# A minibinder against a Burkholderiaceae transferase family hexapeptide repeat protein

Target sequence: MAPYRFVYRLIVDWVMGIDIPCRVTLGRGVVLYHSVGIVINEAVKMGDGCIIRHGVTIGNKLGDDGESDPPTIGNRVEFGAGAIVIGDILIGDEAIIGAGSVVTRDVAPGAVVVGNPAREVARHAPRVR

Starting binder, 87 residues: SKMDEYAKDPEALQRLVYRRIIKTLMTARIGASAAVDEIGGDSKEAKKIKEDIDKIFRFLMSQAPEVAKAITKLLRFLHSEIKKEDQ

Folding the sequences together gives this model.
């Protein structure tokens, strides 16, 4: 096998969904307000300093062919009460998820999303320092 | 194959590569930060190291659009060469 076919296969396998193993963790300094009704799938990866209000659900997508990968969540993300965040999606640093929102698509860093389905209504520069 | 379809839609391939870069970097940052916490707990040294790790990974993620573009070009080139050989 030519060396470039091996490189091609490696990159394609990575791009198409072969995950690099990582321990499942929630970041330090996560604040849970009124932790009643908060459900976070055990495989969720969440960074530091996130704020999670009551009734928030964070998990993988159920249905078709079993379960998707869960969300990957950055640092200092805020989840409004009752927000639902599901699927193999990326939530960027310092995003704000509006209360009662249903998030099924990637959220850019610093974005504010609201609604069902959630849509971006504002975007803030990431906090420096 | 899926790559045959993506070769015809380089913008979609580039978005897929971009997402993969970001997911990889975010996951690695989470793991690195957790490792620092296991070693240093709530110490000032650990907090400083985690701040530096965050800064490095945010810089790396800021480079993701250009890296995704380069990887997309490489993949399309290699795919084309492999198709030529297989005919």
């Amino acid at each position: 096998m030519a060396p470039y076919r091996f490189v091609y296969r490696l990159i394609v396998d990575w791009v198409m969904g072969i995950d690099i193993p990582c321990r499942v963790t929630l970041g330090r300094g996560v604040v849970l307000y009124h932790s009643v009704g908060i459900v976070i799938n055990e495989a969720v990866k969440m960074g530091d300093g996130c704020i999670i209000r009551h009734g928030v659900t964070i998990g993988n997508k159920l249905g078709d062919d079993g379960e998707s990968d869960p969300p990957t969540i950055g640092n200092r993300v805020e989840f409004g009460a009752g927000a639902i965040v599901i699927g193999d999606i990326l939530i960027g640093d310092e995003a704000i998820i509006g209360a009662g929102s249903v998030v099924t698509r990637d959220v850019a860093p610093g974005a504010v999303v609201v609604g069902n389905p959630a849509r971006e209504v504002a975007r803030h520069a990431p906090r420096v320092r | 194959s899926k790559m045959d379809e993506y070769a015809k839609d380089p913008e979609a391939l580039q978005r897929l590569v971009y997402r993969r870069i970001i997911k990889t970097l975010m996951t690695a940052r989470i793991g690195a930060s957790a490792a620092v916490d296991e070693i240093g707990g709530d110490s000032k040294e650990a907090k400083k190291i985690k701040e530096d790790i965050d800064k490095i990974f945010r810089f790396l993620m800021s480079q993701a659009p250009e890296v995704a573009k380069a990887i997309t070009k490489l993949l399309r080139f290699l795919h084309s060469e492999i198709k030529k050989e297989d005919q």

The site has a helical stretch, from target Tyr4 to Met16, which presents aromatic and aliphatic side chains to all three binder helices. Beside it lie target loops that mix hydrophobic residues with charged ones, including Asp19, Arg28 and Asp88. These loops face binder helices 2 and 3.

All structures and binding changes here are computed by a predictive model, not measured. Each step makes changes to the current lead, initially the starting binder, and is compared with it.

## Helix 2 and the target loops

Step 1 is I30T + S33I + D42N. The predicted outcome is a large loss of affinity. In the lead, binder Ile30 rests on target Lys45 and Met46, Ser33 hydrogen-bonds to target Asp48, and Asp42 pairs with target Arg28. The variant cannot be placed reliably, perhaps because it gives up hydrophobic surface, a hydroxyl and a charge together.

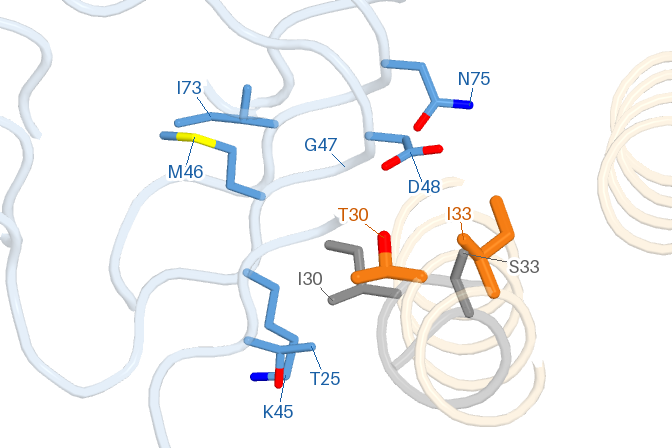
I30T and S33I near target Lys45, Met46 and Asp48, with old side chains gray, new ones orange and target residues blue. Here and below, any dashes link polar atoms that lie close in one sampled model; the description keeps to bonds found in a majority of the models.

Step 2, R19D + S33K + I82F, is predicted to underperform the lead by a wide margin, and its position on the target is uncertain. Binder Arg19 normally reaches target Asp106 and the Asp88 backbone, an acidic patch likely to repel aspartate. The Ser33 hydrogen bond and the fit of Ile82 against target Tyr4, Arg5 and Tyr8 may also suffer.

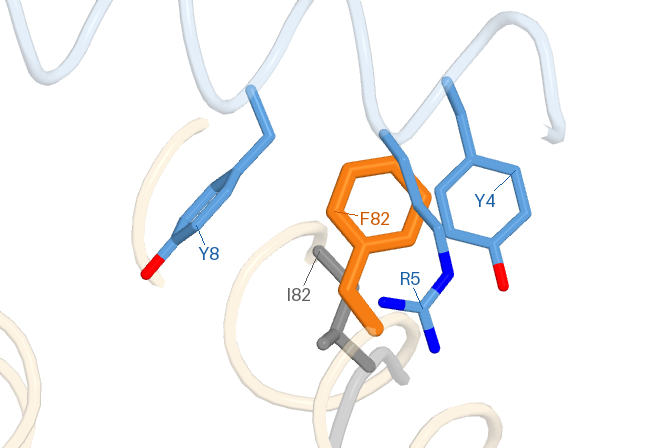
I82F, overlaid on the lead's pose, with target Tyr4, Arg5 and Tyr8.

With R20K + I30L + G31N in step 3, predicted recognition of the target is better. Binder Lys20 keeps the arginine's salt bridge to target Asp19 and hydrogen bond to the Trp14 backbone, and adds the Ile18 backbone. Leu30 shifts to target Val24 and Thr25. Where glycine made no lasting contact, the Asn31 amide bonds to the backbone of target Pro21 and Arg23, plausibly pinning that loop. All three changes carry forward and share the credit.

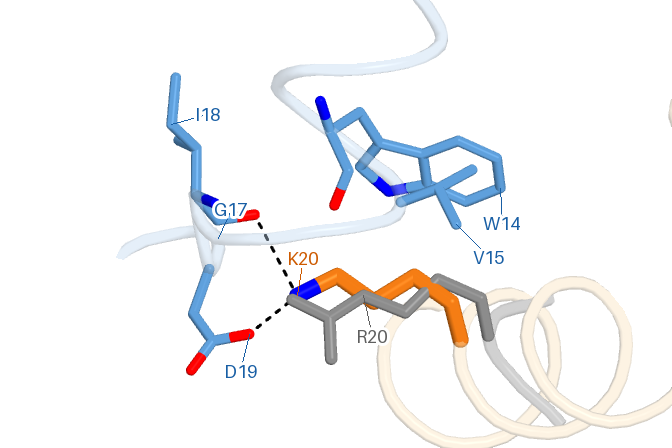
R20K beside target Trp14, Val15, Ile18 and Asp19.

In the modelled complex, the step 4 variant, T27I + A35D + I39V + K55E, binds far more favorably than the lead. Binder Ile27 offers more hydrocarbon than threonine, covering target Lys45 as well as Ile20 and Cys22. Asp35 forms a salt bridge with target Arg23, which alanine only grazed. These are the likeliest gains, since Val39 stays clear of the target and Glu55 gives up the lysine's close contact with target Arg129. This variant becomes the lead.

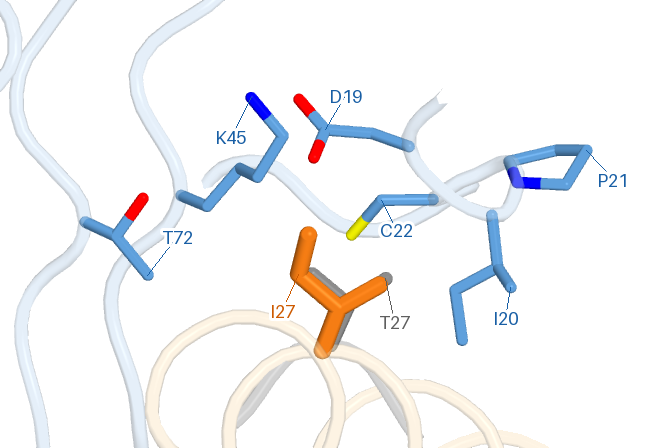
T27I among target Ile20, Cys22 and Lys45.

## The target helix and neighboring loops

Step 5, K2R + I21Q + R58N, is predicted to leave a much poorer binder, with no dependable placement. In the lead, binder Lys2 only brushes target Met16, and Arg58 lies near the like-charged target Arg76. Ile21 packs against target Trp14, so putting a polar amide against that ring is a plausible cause.

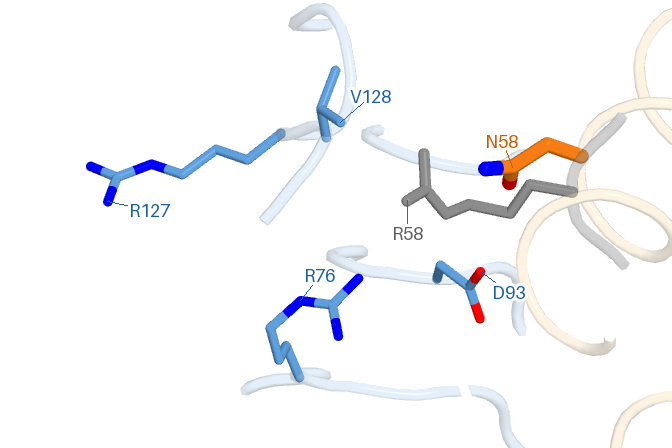
R58N, overlaid on the lead's pose, near target Arg76, Asp93 and Arg127.

In step 6, L16V + L30S + D35Y + E51W shows a large loss of predicted affinity. The shorter binder Val16 largely withdraws from target Val15 and Met16, and Ser30 loses the leucine's packing on target Cys22, Val24 and Lys45. The neutral Tyr35 and Trp51 cannot keep the salt bridges to target Arg23 and Arg129, although Trp51 still leans on the latter.

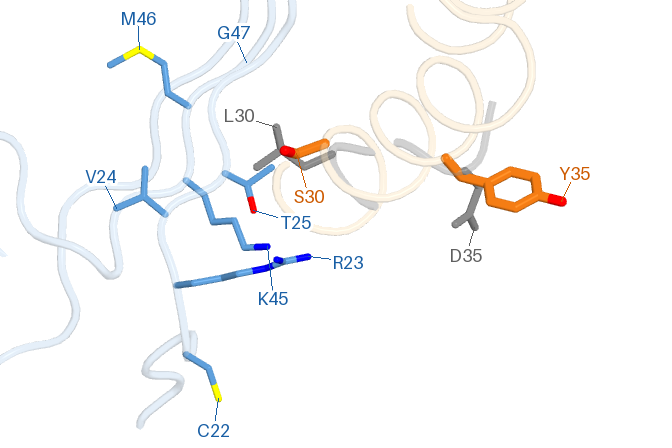
L30S and D35Y around target Cys22, Arg23, Val24 and Lys45.

Step 7 is L16W + L75K + D86G. The prediction is a steep fall in affinity, with no clear binding mode. Lysine brings a charge to where binder Leu75 sat against target Tyr8 and Ile11. Tryptophan may crowd target Val15 and Met16, and glycine removes the acid that paired with target Arg5.

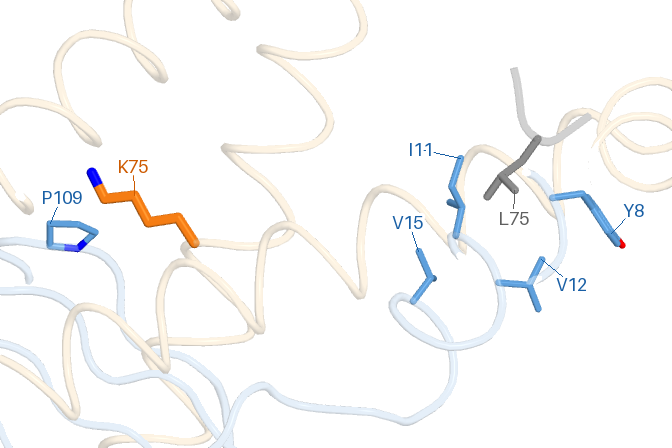
L75K, overlaid on the lead's pose, beside target Tyr8, Ile11 and Val12.

Step 8, K2R + I21Q, is expected to fall far short of the lead. The complex is again poorly defined, so step 5 did not need R58N to reach that result. Lys2 is peripheral and arginine keeps its charge, which points toward the loss of binder Ile21 from target Trp14.

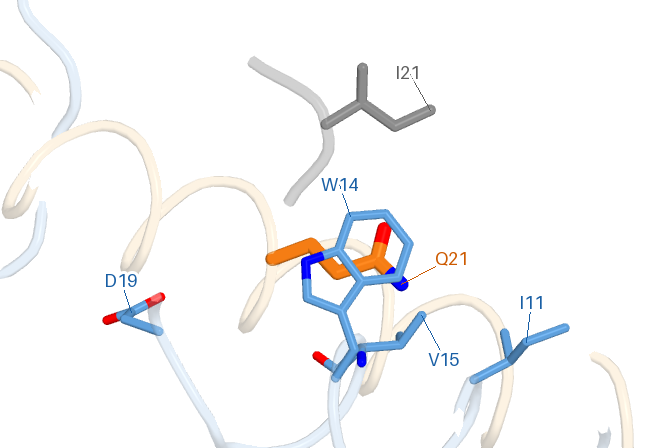
I21Q, overlaid on the lead's pose, with target Ile11, Trp14 and Val15.

## Along helix 2

With N31G + R58K in step 9, predicted recognition is much poorer. Returning binder position 31 to glycine removes the hydrogen bonds to the backbone of target Pro21 and Arg23, and Ile27 leaves target Ile20. Lys58 makes no persistent contact, but the arginine was mainly close to a like charge, so the missing amide seems the likelier cause.

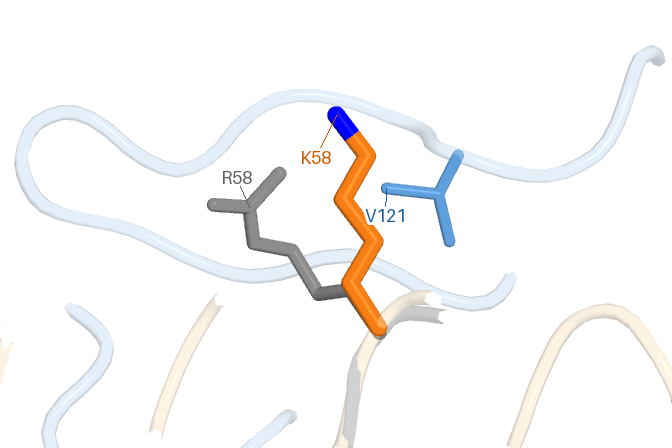
R58K near target Val121, with the earlier binder overlaid on the new pose.

In the model of step 10, T24A + I27A binds far less favorably. Binder Thr24 hydrogen-bonded to target Trp14 and packed on Ile20, while Ile27 covered target Ile20, Cys22 and Lys45. The alanines only skim this surface, probably leaving the middle of the interface underfilled.

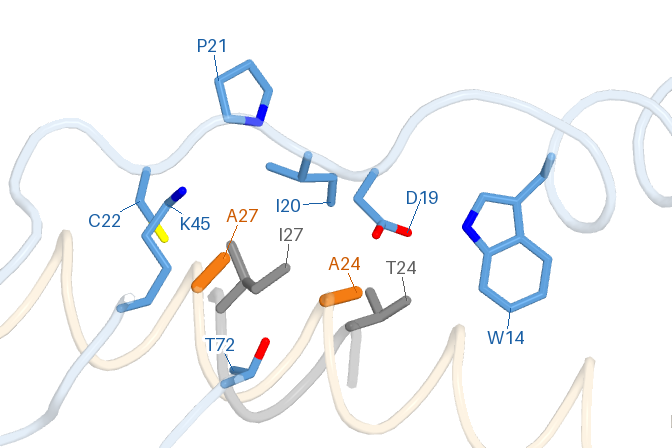
T24A and I27A facing target Trp14, Ile20, Cys22 and Lys45.

Step 11, K20V + N31V + I82F, is predicted to make a far weaker binder whose placement is unresolved. Valine side chains can supply neither the charge that binder Lys20 offers target Asp19 nor the hydrogen bonds that Lys20 and Asn31 make to target backbone. Phe82 may add a poor fit near target Tyr8.

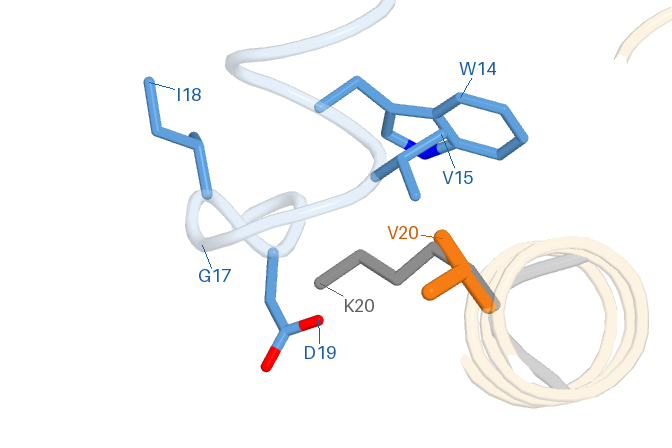
K20V, overlaid on the lead's pose, beside target Trp14, Ile18 and Asp19.

In step 12, K2R + S33P + I82F shows a large drop in computed affinity. Binder Phe82 keeps target Arg5 and Tyr8 but loses Tyr4. Pro33 probably distorts helix 2, as the flanking Leu30 and Asp35 release target Val24 and Arg23. Arg2 packs on target Met16 in a defined complex, which adds to the suspicion of I21Q in step 8.

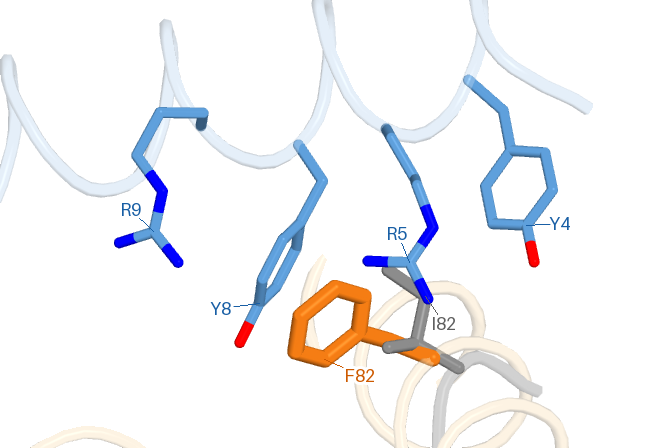
I82F against target Tyr4, Arg5, Tyr8 and Arg9.

Step 13 is D9N + D35A. The predicted outcome is a loss of affinity. Binder position 9 lies in a loop and has no stable target contact in either form. Ala35 forfeits the salt bridge with target Arg23, the more direct explanation.

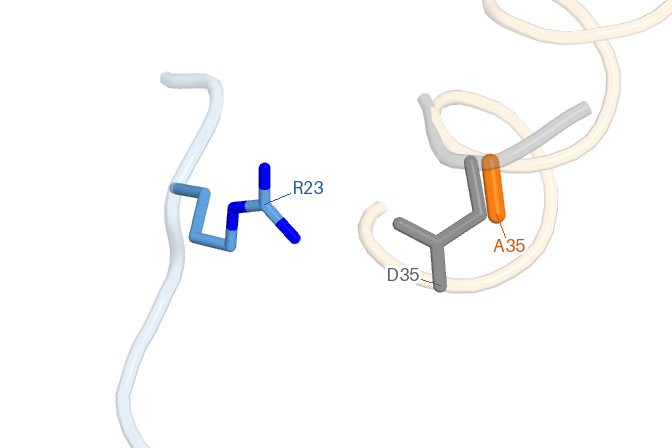
D35A opposite target Arg23.

Step 14, N31K + D37E, is predicted to underperform the lead. Binder Glu37 preserves the salt bridge to target Arg28. Lys31, however, only grazes target Cys22 and loses the asparagine's backbone hydrogen bonds, while Asp35 parts from target Arg23. A long cationic side chain appears ill suited to this loop.

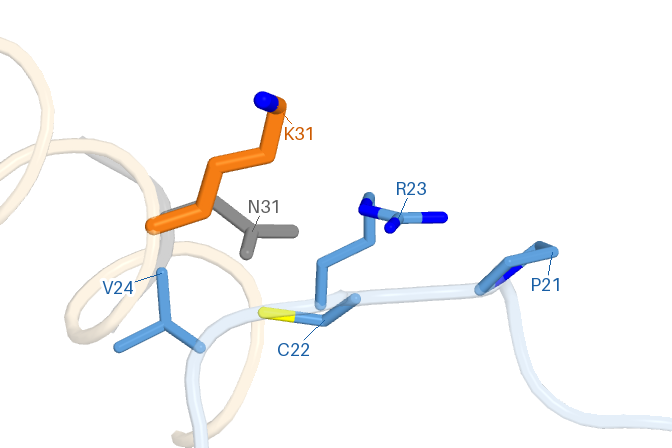
N31K beside target Pro21, Cys22, Arg23 and Val24.

With D37Q + E38D in step 15, predicted recognition is essentially intact. Binder Gln37 still packs on target Arg28 but loses the salt bridge, as does Asp42. Asp38 pairs with target Arg23, which the glutamate hardly reached. The gain may offset the losses, and the lead stays unchanged.

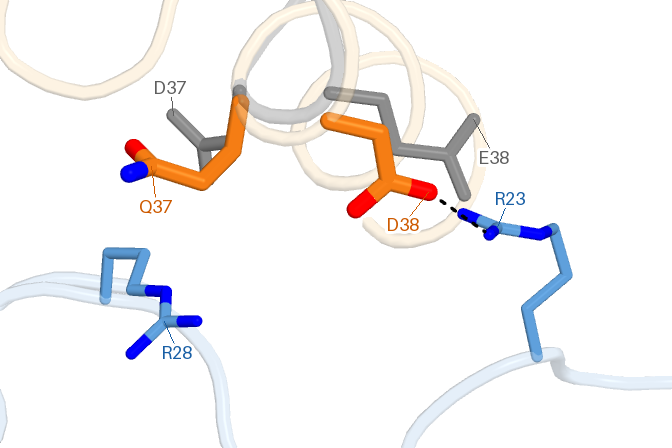
D37Q and E38D with target Arg23 and Arg28.

In step 16, K20L + I27L is modelled to bind much less favorably, without a well-defined complex. Like valine, leucine at binder position 20 cannot pair with target Asp19 or donate side-chain hydrogen bonds. Leu27 stays hydrophobic, though its different branching may fit target Ile20 and Cys22 less well.

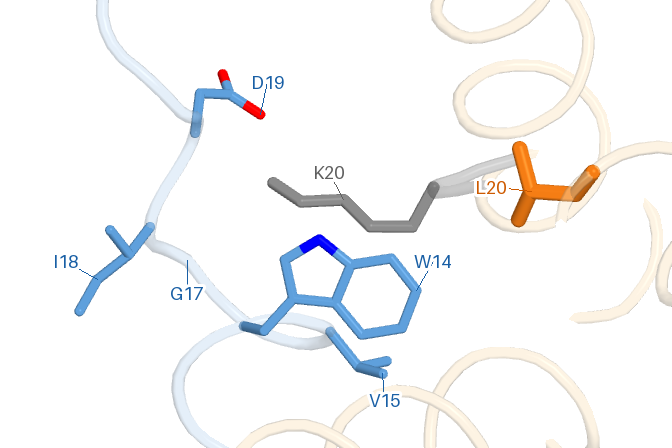
K20L, overlaid on the lead's pose, near target Trp14, Ile18 and Asp19.

## Helix 3 and adjoining contacts

Step 17, M61L + E81K, is predicted to give a better binder. Lys81 packs on target Tyr4, which the glutamate scarcely met, and lysine's long chain and positive tip can both suit an aromatic ring. Binder Glu85 also settles against Tyr4, and Met26 against target Leu90. Leu61 drops the methionine's faint contact with target Asp93, so any contribution from it is probably indirect. Both changes carry forward.

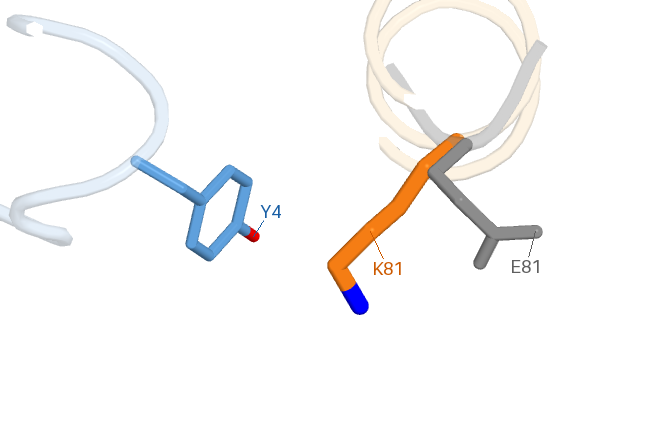
E81K next to target Tyr4.

In step 18, M26W + K48Q + D86Q shows a large loss of expected affinity. Binder Trp26 keeps target Thr72 but trades Ile73 and Leu90 for Gly74, Gly92 and Asp93, suggesting that the ring is too bulky for the methionine's place. Gln86 loses the salt bridge to target Arg5, while Gln48 gives up only a marginal contact with target Arg129.

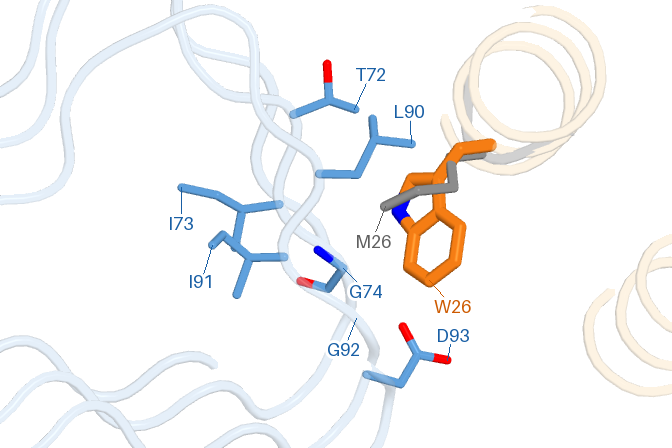
M26W among target Thr72, Ile73, Gly74, Leu90 and Asp93.

Step 19 is N31Y + D37L + F57R + L75E. The prediction is a large loss of affinity, with no trustworthy placement. Binder Tyr31 replaces the amide that held the target Pro21 and Arg23 backbone, and Leu37 cannot form the salt bridge to target Arg28. Glu75 puts a charge against target Tyr8 and Ile11, as lysine did in step 7. Phe57 hardly contacted the target, so its replacement may instead disturb the binder's fold.

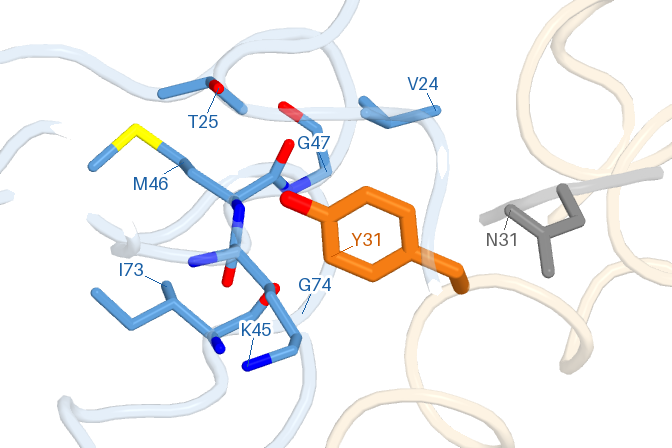
N31Y, overlaid on the lead's pose, near target Val24, Thr25, Lys45 and Met46.

## The complete interface

The best design is the step 17 variant, which carries R20K + T27I + I30L + G31N + A35D + I39V + K55E + M61L + E81K. It is predicted to bind far better than the starting binder, with a confidently modelled interface.

Final sequence: SKMDEYAKDPEALQRLVYRKIIKTLMIARLNASADVDEVGGDSKEAKKIKEDIDEIFRFLLSQAPEVAKAITKLLRFLHSKIKKEDQ

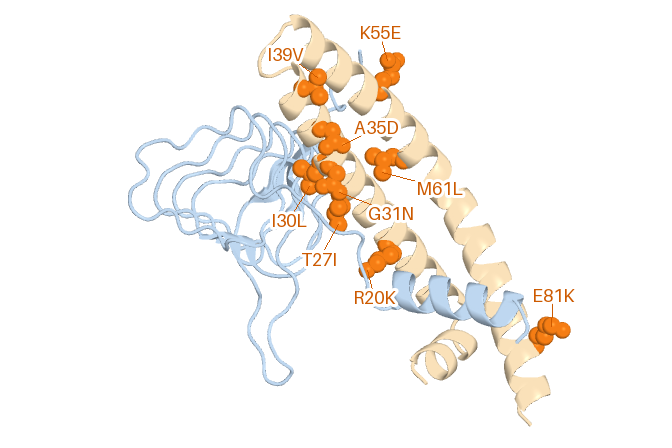
The final complex, with the target pale blue, the binder pale orange and side chains that differ from the start as orange spheres.

Because changes came in groups, individual preferences remain inferences. On the target helix, the predictions favor aliphatic side chains at binder positions 16, 21, 75 and 82, covering target Tyr4, Tyr8, Ile11, Trp14, Val15 and Met16, with Lys81 against Tyr4. Over the loops, they favor Met26, Ile27 and Leu30 for packing, Thr24 for its hydrogen bond to target Trp14, and Asn31 for holding the backbone of target Pro21 and Arg23.

The favored charges complement the target. Binder Arg19, Lys20 and Lys23 face the acidic patch of target Asp19, Asp69, Asp88 and Asp106. Binder Asp35 meets target Arg23, Glu85 and Asp86 meet target Arg5, and Glu55 pairs with target Arg129 in the final model. The charge at binder position 37 appears negotiable, at least alongside E38D.

The predictions argue against polar or charged residues at binder positions 21 and 75, hydrophobic ones at 20, and replacing Asn31. They also disfavor shrinking the packing side chains, placing large rings at 16, 26 or 82, and putting proline within helix 2.